Tuning a nanobody against a STAS domain

A phenylalanine, the only aromatic residue at the site considered here, sits in a loop of a STAS domain-containing protein from Planobispora rosea. The rest of the site is mostly helical, mixing leucines and an isoleucine with small and polar residues.

Target sequence: MHRRTSPVRRFAVRSDLTAVVLDAAGVPFCDSVGLSALIGVLKQSQAAHKRLALSGVHGTLARLLALTGLAQAFEIHDDVQQAIQAIQAAGSGA

Starting nanobody: QVQLQESGGGLVQAGGSLRLSCAASGSSIIGEFVGWYRQAPGKQREFVAISAGDITLEAGSVKGRFTISRDNAKNTVYLQMNSLEPEDTAVYYCNVLISDQVYWGQGTQVTVSA

Structure prediction before any mutation:
Amino acid sequence: MHRRTSPVRRFAVRSDLTAVVLDAAGVPFCDSVGLSALIGVLKQSQAAHKRLALSGVHGTLARLLALTGLAQAFEIHDDVQQAIQAIQAAGSGA
Amino acid sequence: QVQLQESGGGLVQAGGSLRLSCAASGSSIIGEFVGWYRQAPGKQREFVAISAGDITLEAGSVKGRFTISRDNAKNTVYLQMNSLEPEDTAVYYCNVLISDQVYWGQGTQVTVSA
């Protein structure tokens, strides 16, 4: 389980990659506690040398990321499939 | 009623240090997202450092030189700025996010001379 994903309802976990996709499509509301937890996941993924991508960012979360200037700190994609494709493209060409 | 008051800005020579303070009133900021931002003339505001619970994050341009900290007993956030460079010249703002509401201070000028 993504053991530490309390700010979003669901995420995709891929055991074959050094990456995590967090799908925020089911996140109806985000506040300072939620944003703080998301930053914690970012720091944790950086410490583990794992790529972190968000998908489905909308509503309050999108607004808070914009207002705090933190949208540029996260890799954001429209949906889970696009996030997965971006991660797989980084491994292609071998 | 949440109000933020920045202080500690001023003129400093390159290589010098400053500590900015952001005192909050009207609500506790313990455990809340707090951040420092800066805006240089003709540029967009950018984040400098944030603190969220026990976690901090600094912008890459200031990592290793600037440190965000807080004193919960004083309801105050600090930005320690070391090894200042002329490109750090800007108005510095603090904010706090309480629930889904963002509150900003009025800003304090930092000017770094060569």

Numbering is sequential along each chain and follows no antibody scheme. All structures and outcomes here come from computation, and none has been measured.

At the start, the nanobody's CDR1 places F33 against target L35, I39, T68 and L70. CDR2 covers the target helix from S36 to K43, CDR3 reaches target S32, R63, L64 and L67, and the framework meets target T68 and L70. Each step mutates the nanobody and is compared with the reference, the best design so far.

Step 1 changes F to K at position 33 and L to W at position 97, and is expected to reduce affinity. F33 lies on a largely nonpolar patch, and L97, in CDR3, touches target S32 and L64. The variant cannot be placed reliably on the target, so the effects of the added charge and the added bulk remain unresolved.

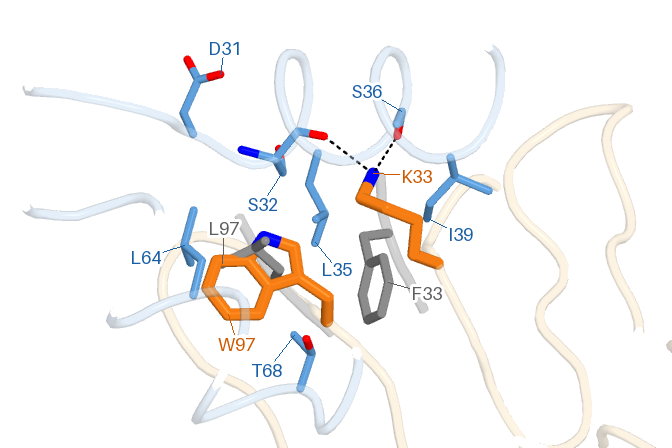
F to K at position 33 and L to W at position 97 near target L35, I39 and L64, with old side chains gray, new ones orange and target residues blue. Only one of the repeated predictions is pictured each time, with dashes for its possible hydrogen bonds; the text goes by what most predictions agree on, which may be fewer bonds.

In step 2, I to T at position 55 leaves predicted affinity about the same. This CDR2 isoleucine touches target I39, G40 and K43, while the smaller, more polar threonine reaches only I39. The lost contacts seem to contribute little.

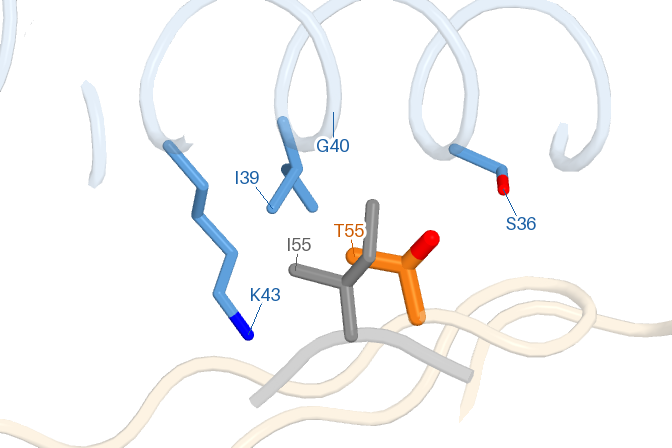
I to T at position 55 beside target I39, G40 and K43.

Step 3 combines E to K at position 32 with I to L at position 55, and no appreciable change in affinity is expected. Nanobody E32 only grazes target S32, and lysine finds no lasting partner. L55 merely brushes target S36, I39, G40 and K43. Both positions appear tolerant.

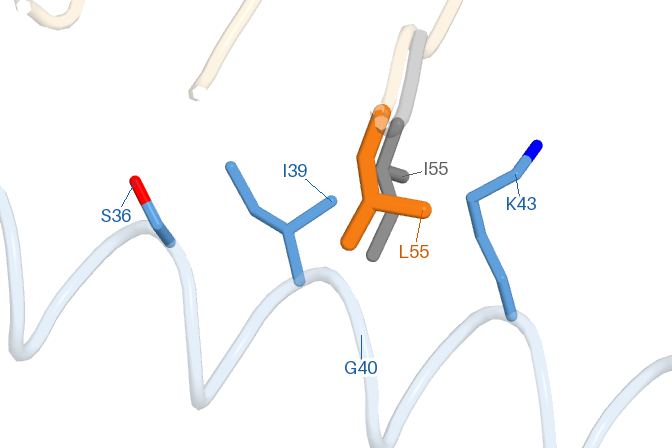
I to L at position 55 beside target S36, I39, G40 and K43.

Step 4 pairs T to I at position 56 with D to I at position 100, and is expected to enhance affinity. Both positions keep their backbone hydrogen bonds, 56 to target K43 and 100 to target R63. In CDR3, I100 adds contact with target F29 and D31, plausibly covering the aromatic ring while removing a negative charge near another aspartate. Elsewhere, F33 gains target S36 and I50 loses target I39. This step alone cannot divide the credit, but both mutations enter the reference.

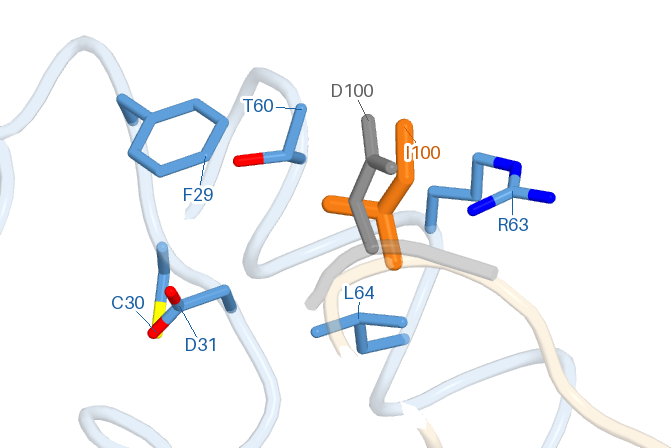
D to I at position 100 beside target F29, D31 and R63.

With S to Y at position 99, step 5 has essentially no predicted effect on affinity. Tyrosine retains the main-chain hydrogen bonds to target S32 and adds contact with target F29 and D31. I100 already touches both, which may explain the lack of benefit. The reference keeps serine.

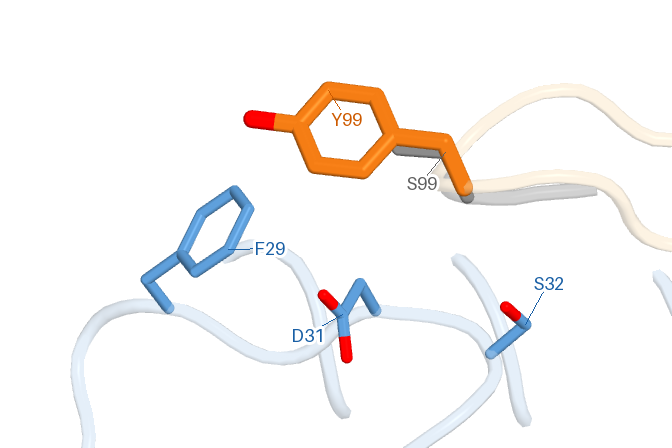
S to Y at position 99 beside target F29, D31 and S32.

Step 6 changes A to Y at position 52 and V to M at position 102, and is expected to reduce affinity sharply. In CDR2, Y52 keeps target S36 and adds V33, while in CDR3, M102 keeps target L67 but loses T68. F33 also loses target S36, and I55 loses target G40. The larger side chains may disturb a close fit, though either could be responsible.

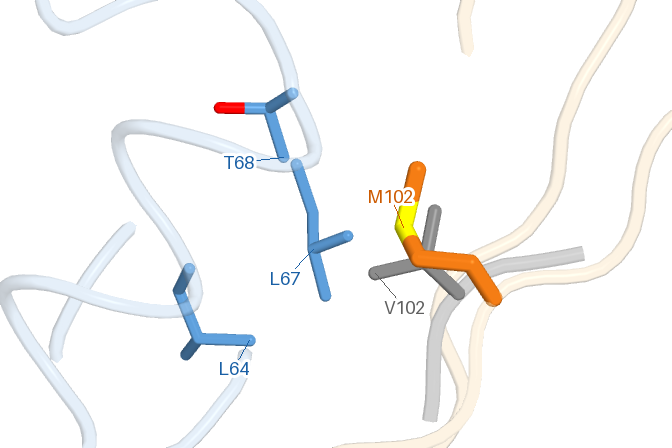
V to M at position 102 beside target L64, L67 and T68.

Step 7 introduces L to F at position 57 and V to Y at position 102, with a large expected reduction in affinity. In CDR2, F57 adds target A73 to the leucine's contacts with I39 and L42. Y102, like methionine before it, holds target L67 without T68. F33, A52 and I55 lose target L70, S36 and G40 respectively, suggesting that the two rings together shift the interface.

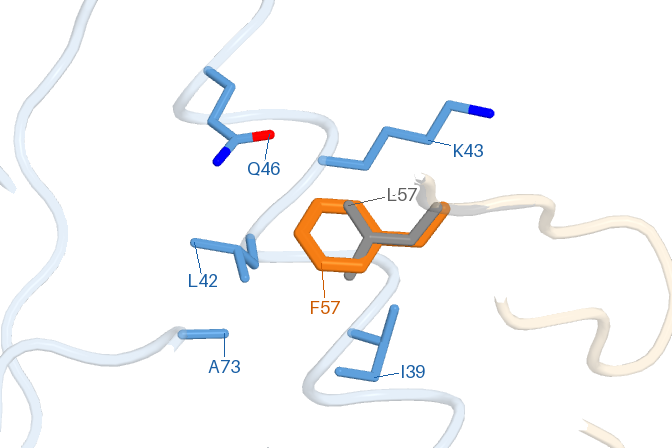
L to F at position 57 beside target I39, L42 and A73.

In step 8, I to F at position 50 is expected to reduce affinity greatly. This CDR2 isoleucine rests against target L70, whereas phenylalanine meets I39 instead. Framework Y37 gains target G69, but A52 loses target S36. The space at position 50 is probably too tight for a ring.

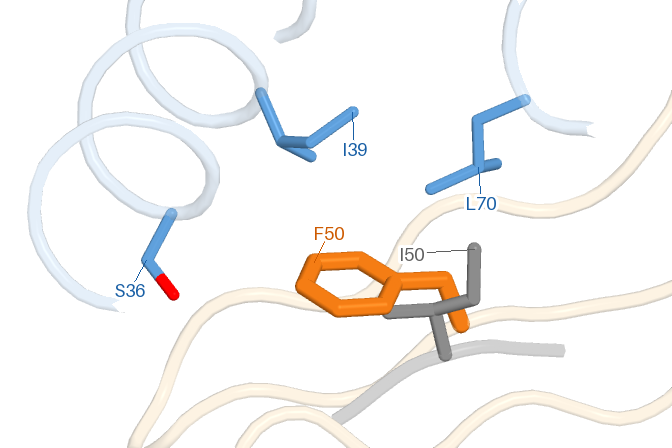
I to F at position 50 beside target S36, I39 and L70.

For step 9, L to R at position 97, the prediction is a steep fall in affinity. The leucine now nestles against target S32, L35 and L64, and the arginine variant has no dependable binding geometry. A long, charged side chain is likely a poor match for the two target leucines.

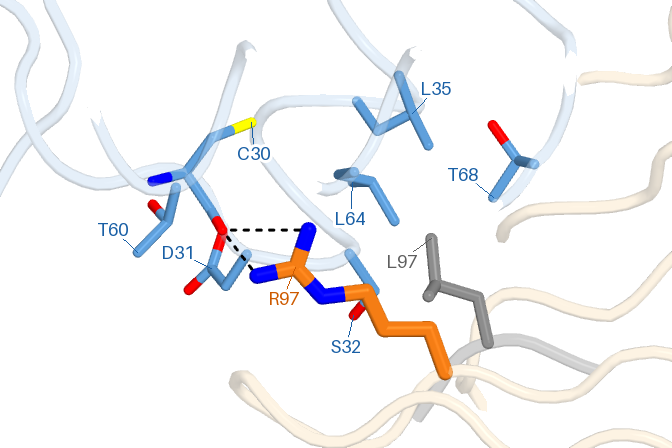
L to R at position 97 among target S32, L35 and L64.

Step 10 makes L to W at position 97 on its own, and is expected to reduce affinity markedly. The modelling again fails to settle on a placement. Tryptophan is hydrophobic, so the spot between target S32, L35 and L64 seems to select for size and shape as well.

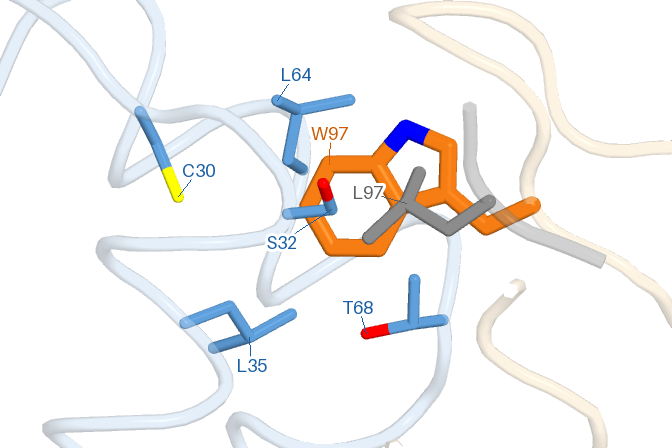
L to W at position 97 among target S32, L35 and L64.

Step 11 joins L to Y at position 57 with L to F at position 97, and predicted affinity drops a long way. Y57 keeps target I39 and L42 and adds K43, while F97 keeps all the leucine's partners. I50 regains target I39, and I100 loses target D31. These modest changes do not explain so large a loss.

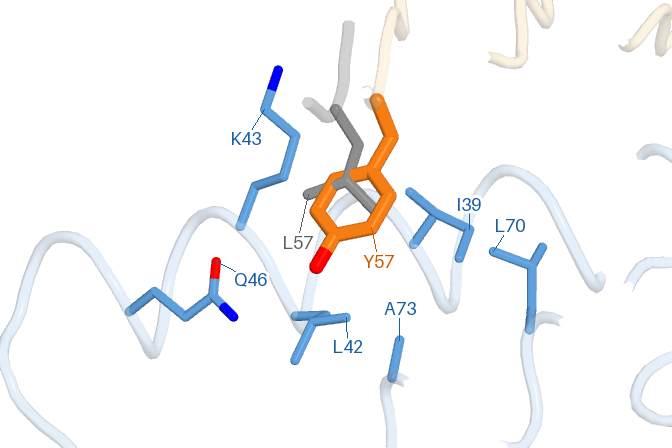
L to Y at position 57 beside target I39, L42 and K43.

In step 12, I to V at position 56 together with V to N at position 102 is expected to reduce affinity. V56 preserves the backbone bond to target K43, but polar N102 only skims target L67 and T68, which valine covers. I100 loses its bond to target R63, and F33 loses target S36. Poorer packing at 102 is a plausible cause, though it is not tested alone.

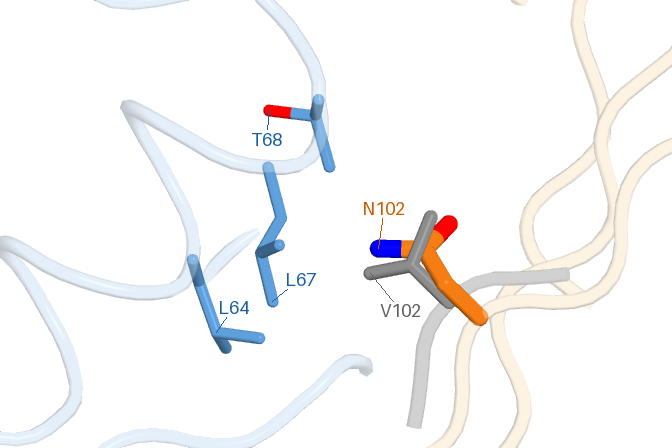
V to N at position 102 beside target L67 and T68.

Step 13 changes F to Q at position 33 and L to Y at position 97, and a large reduction in affinity is expected. F33 touches target L35, S36 and L70 in the reference, but the variant yields no trustworthy arrangement. Given the other results at 97, tyrosine could account for the loss, leaving the effect of glutamine uncertain.

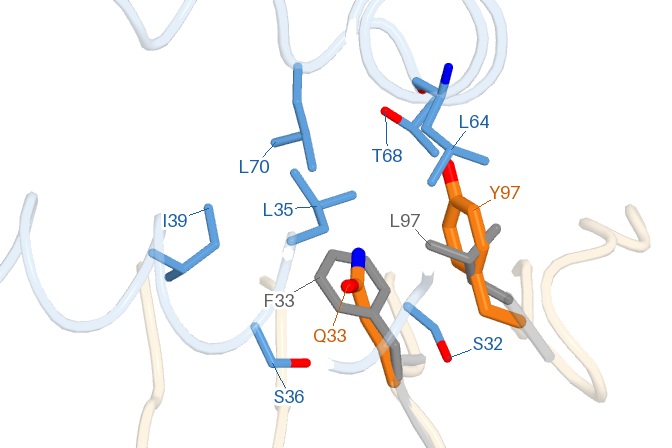
F to Q at position 33 and L to Y at position 97, laid onto the earlier design's pose near target L35, L64 and L70.

Step 14, I to D at position 100, is expected to reduce affinity. The restored aspartate keeps the backbone bond to target R63 but gives up F29 and D31, and F33 loses target S36. Because I56 stays in place, this reversal shows that I100 makes a predicted contribution of its own.

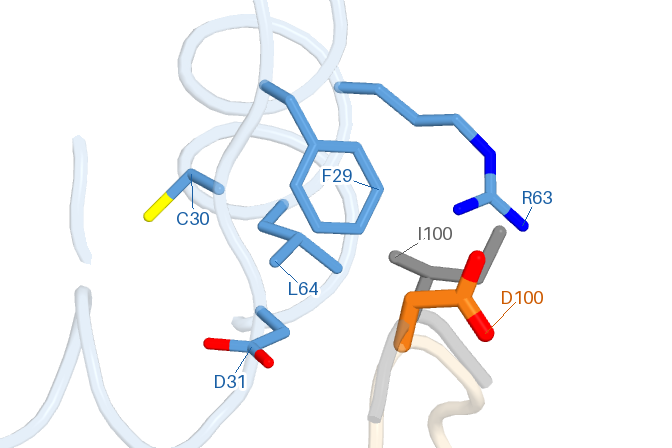
I to D at position 100 beside target F29, D31 and R63.

Step 15 brings E to D at position 32 and F to P at position 33, and is expected to enhance affinity. Neither acid at 32 has a steady partner. Proline exchanges the ring's contacts with target L35, S36 and L70 for one with target S32. Meanwhile Y37 gains target G69, I50 regains target I39, and the backbone of framework F47 forms a hydrogen bond to target Q72. A compact, more rigid CDR1 may let the framework settle closer, although neither mutation is isolated. Both join the reference.

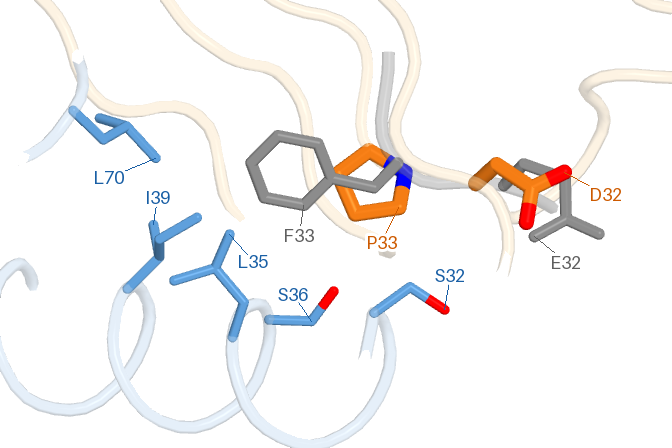
F to P at position 33 and E to D at position 32 near target S32, L35 and S36.

In step 16, I to V at position 50 is expected to enhance affinity and is carried forward. Valine touches target I39 and L70 just as isoleucine does, so the contacts alone do not explain the gain. Being one carbon smaller, it may fit more easily where phenylalanine fared poorly.

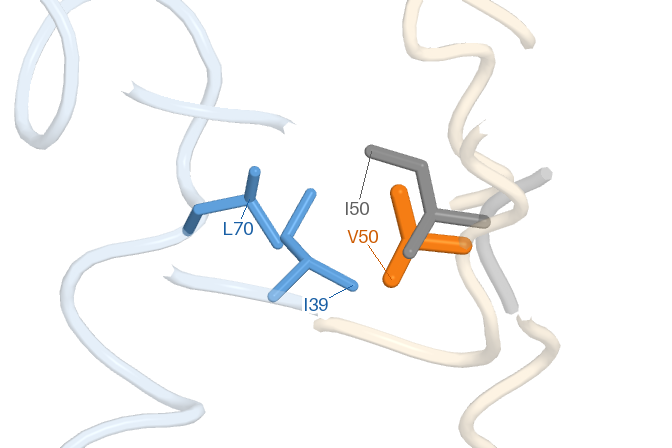
I to V at position 50 beside target I39 and L70.

The best design overall carries D32, P33, V50, I56 and I100. Its modelled interface is confident, and its affinity is expected to be greatly enhanced over the start.

Final nanobody: QVQLQESGGGLVQAGGSLRLSCAASGSSIIGDPVGWYRQAPGKQREFVAVSAGDIILEAGSVKGRFTISRDNAKNTVYLQMNSLEPEDTAVYYCNVLISIQVYWGQGTQVTVSA

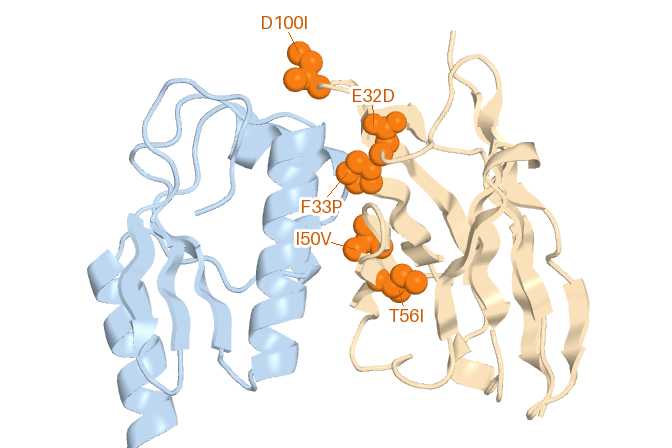
The final complex, with the target pale blue, the nanobody pale orange and side chains that differ from the start as orange spheres.

For this target, the predictions favor compact aliphatic side chains: L97 against target S32, L35 and L64, V50 against target I39 and L70, and I100 against target F29 and D31. They also support keeping A52 by target S36, L57 by target I39, L42 and K43, and V102 by target L67 and T68, although these were changed only in pairs. Proline at 33, accompanied by D32, is preferred to the original phenylalanine.

Around this packing, the nanobody backbone at 56 and 99 forms hydrogen bonds to target K43 and S32, and that at 45 and 47 to target Q72. The side chains of Y37, N95 and W104 bond to the target backbone at L67 and T68. Positions 32, 55 and 99 appear to allow some variety. The predictions argue against aromatic rings at 50 and 97, arginine at 97 and aspartate at 100, and less directly against bulk at 52, 57 and 102 or a polar residue at 102.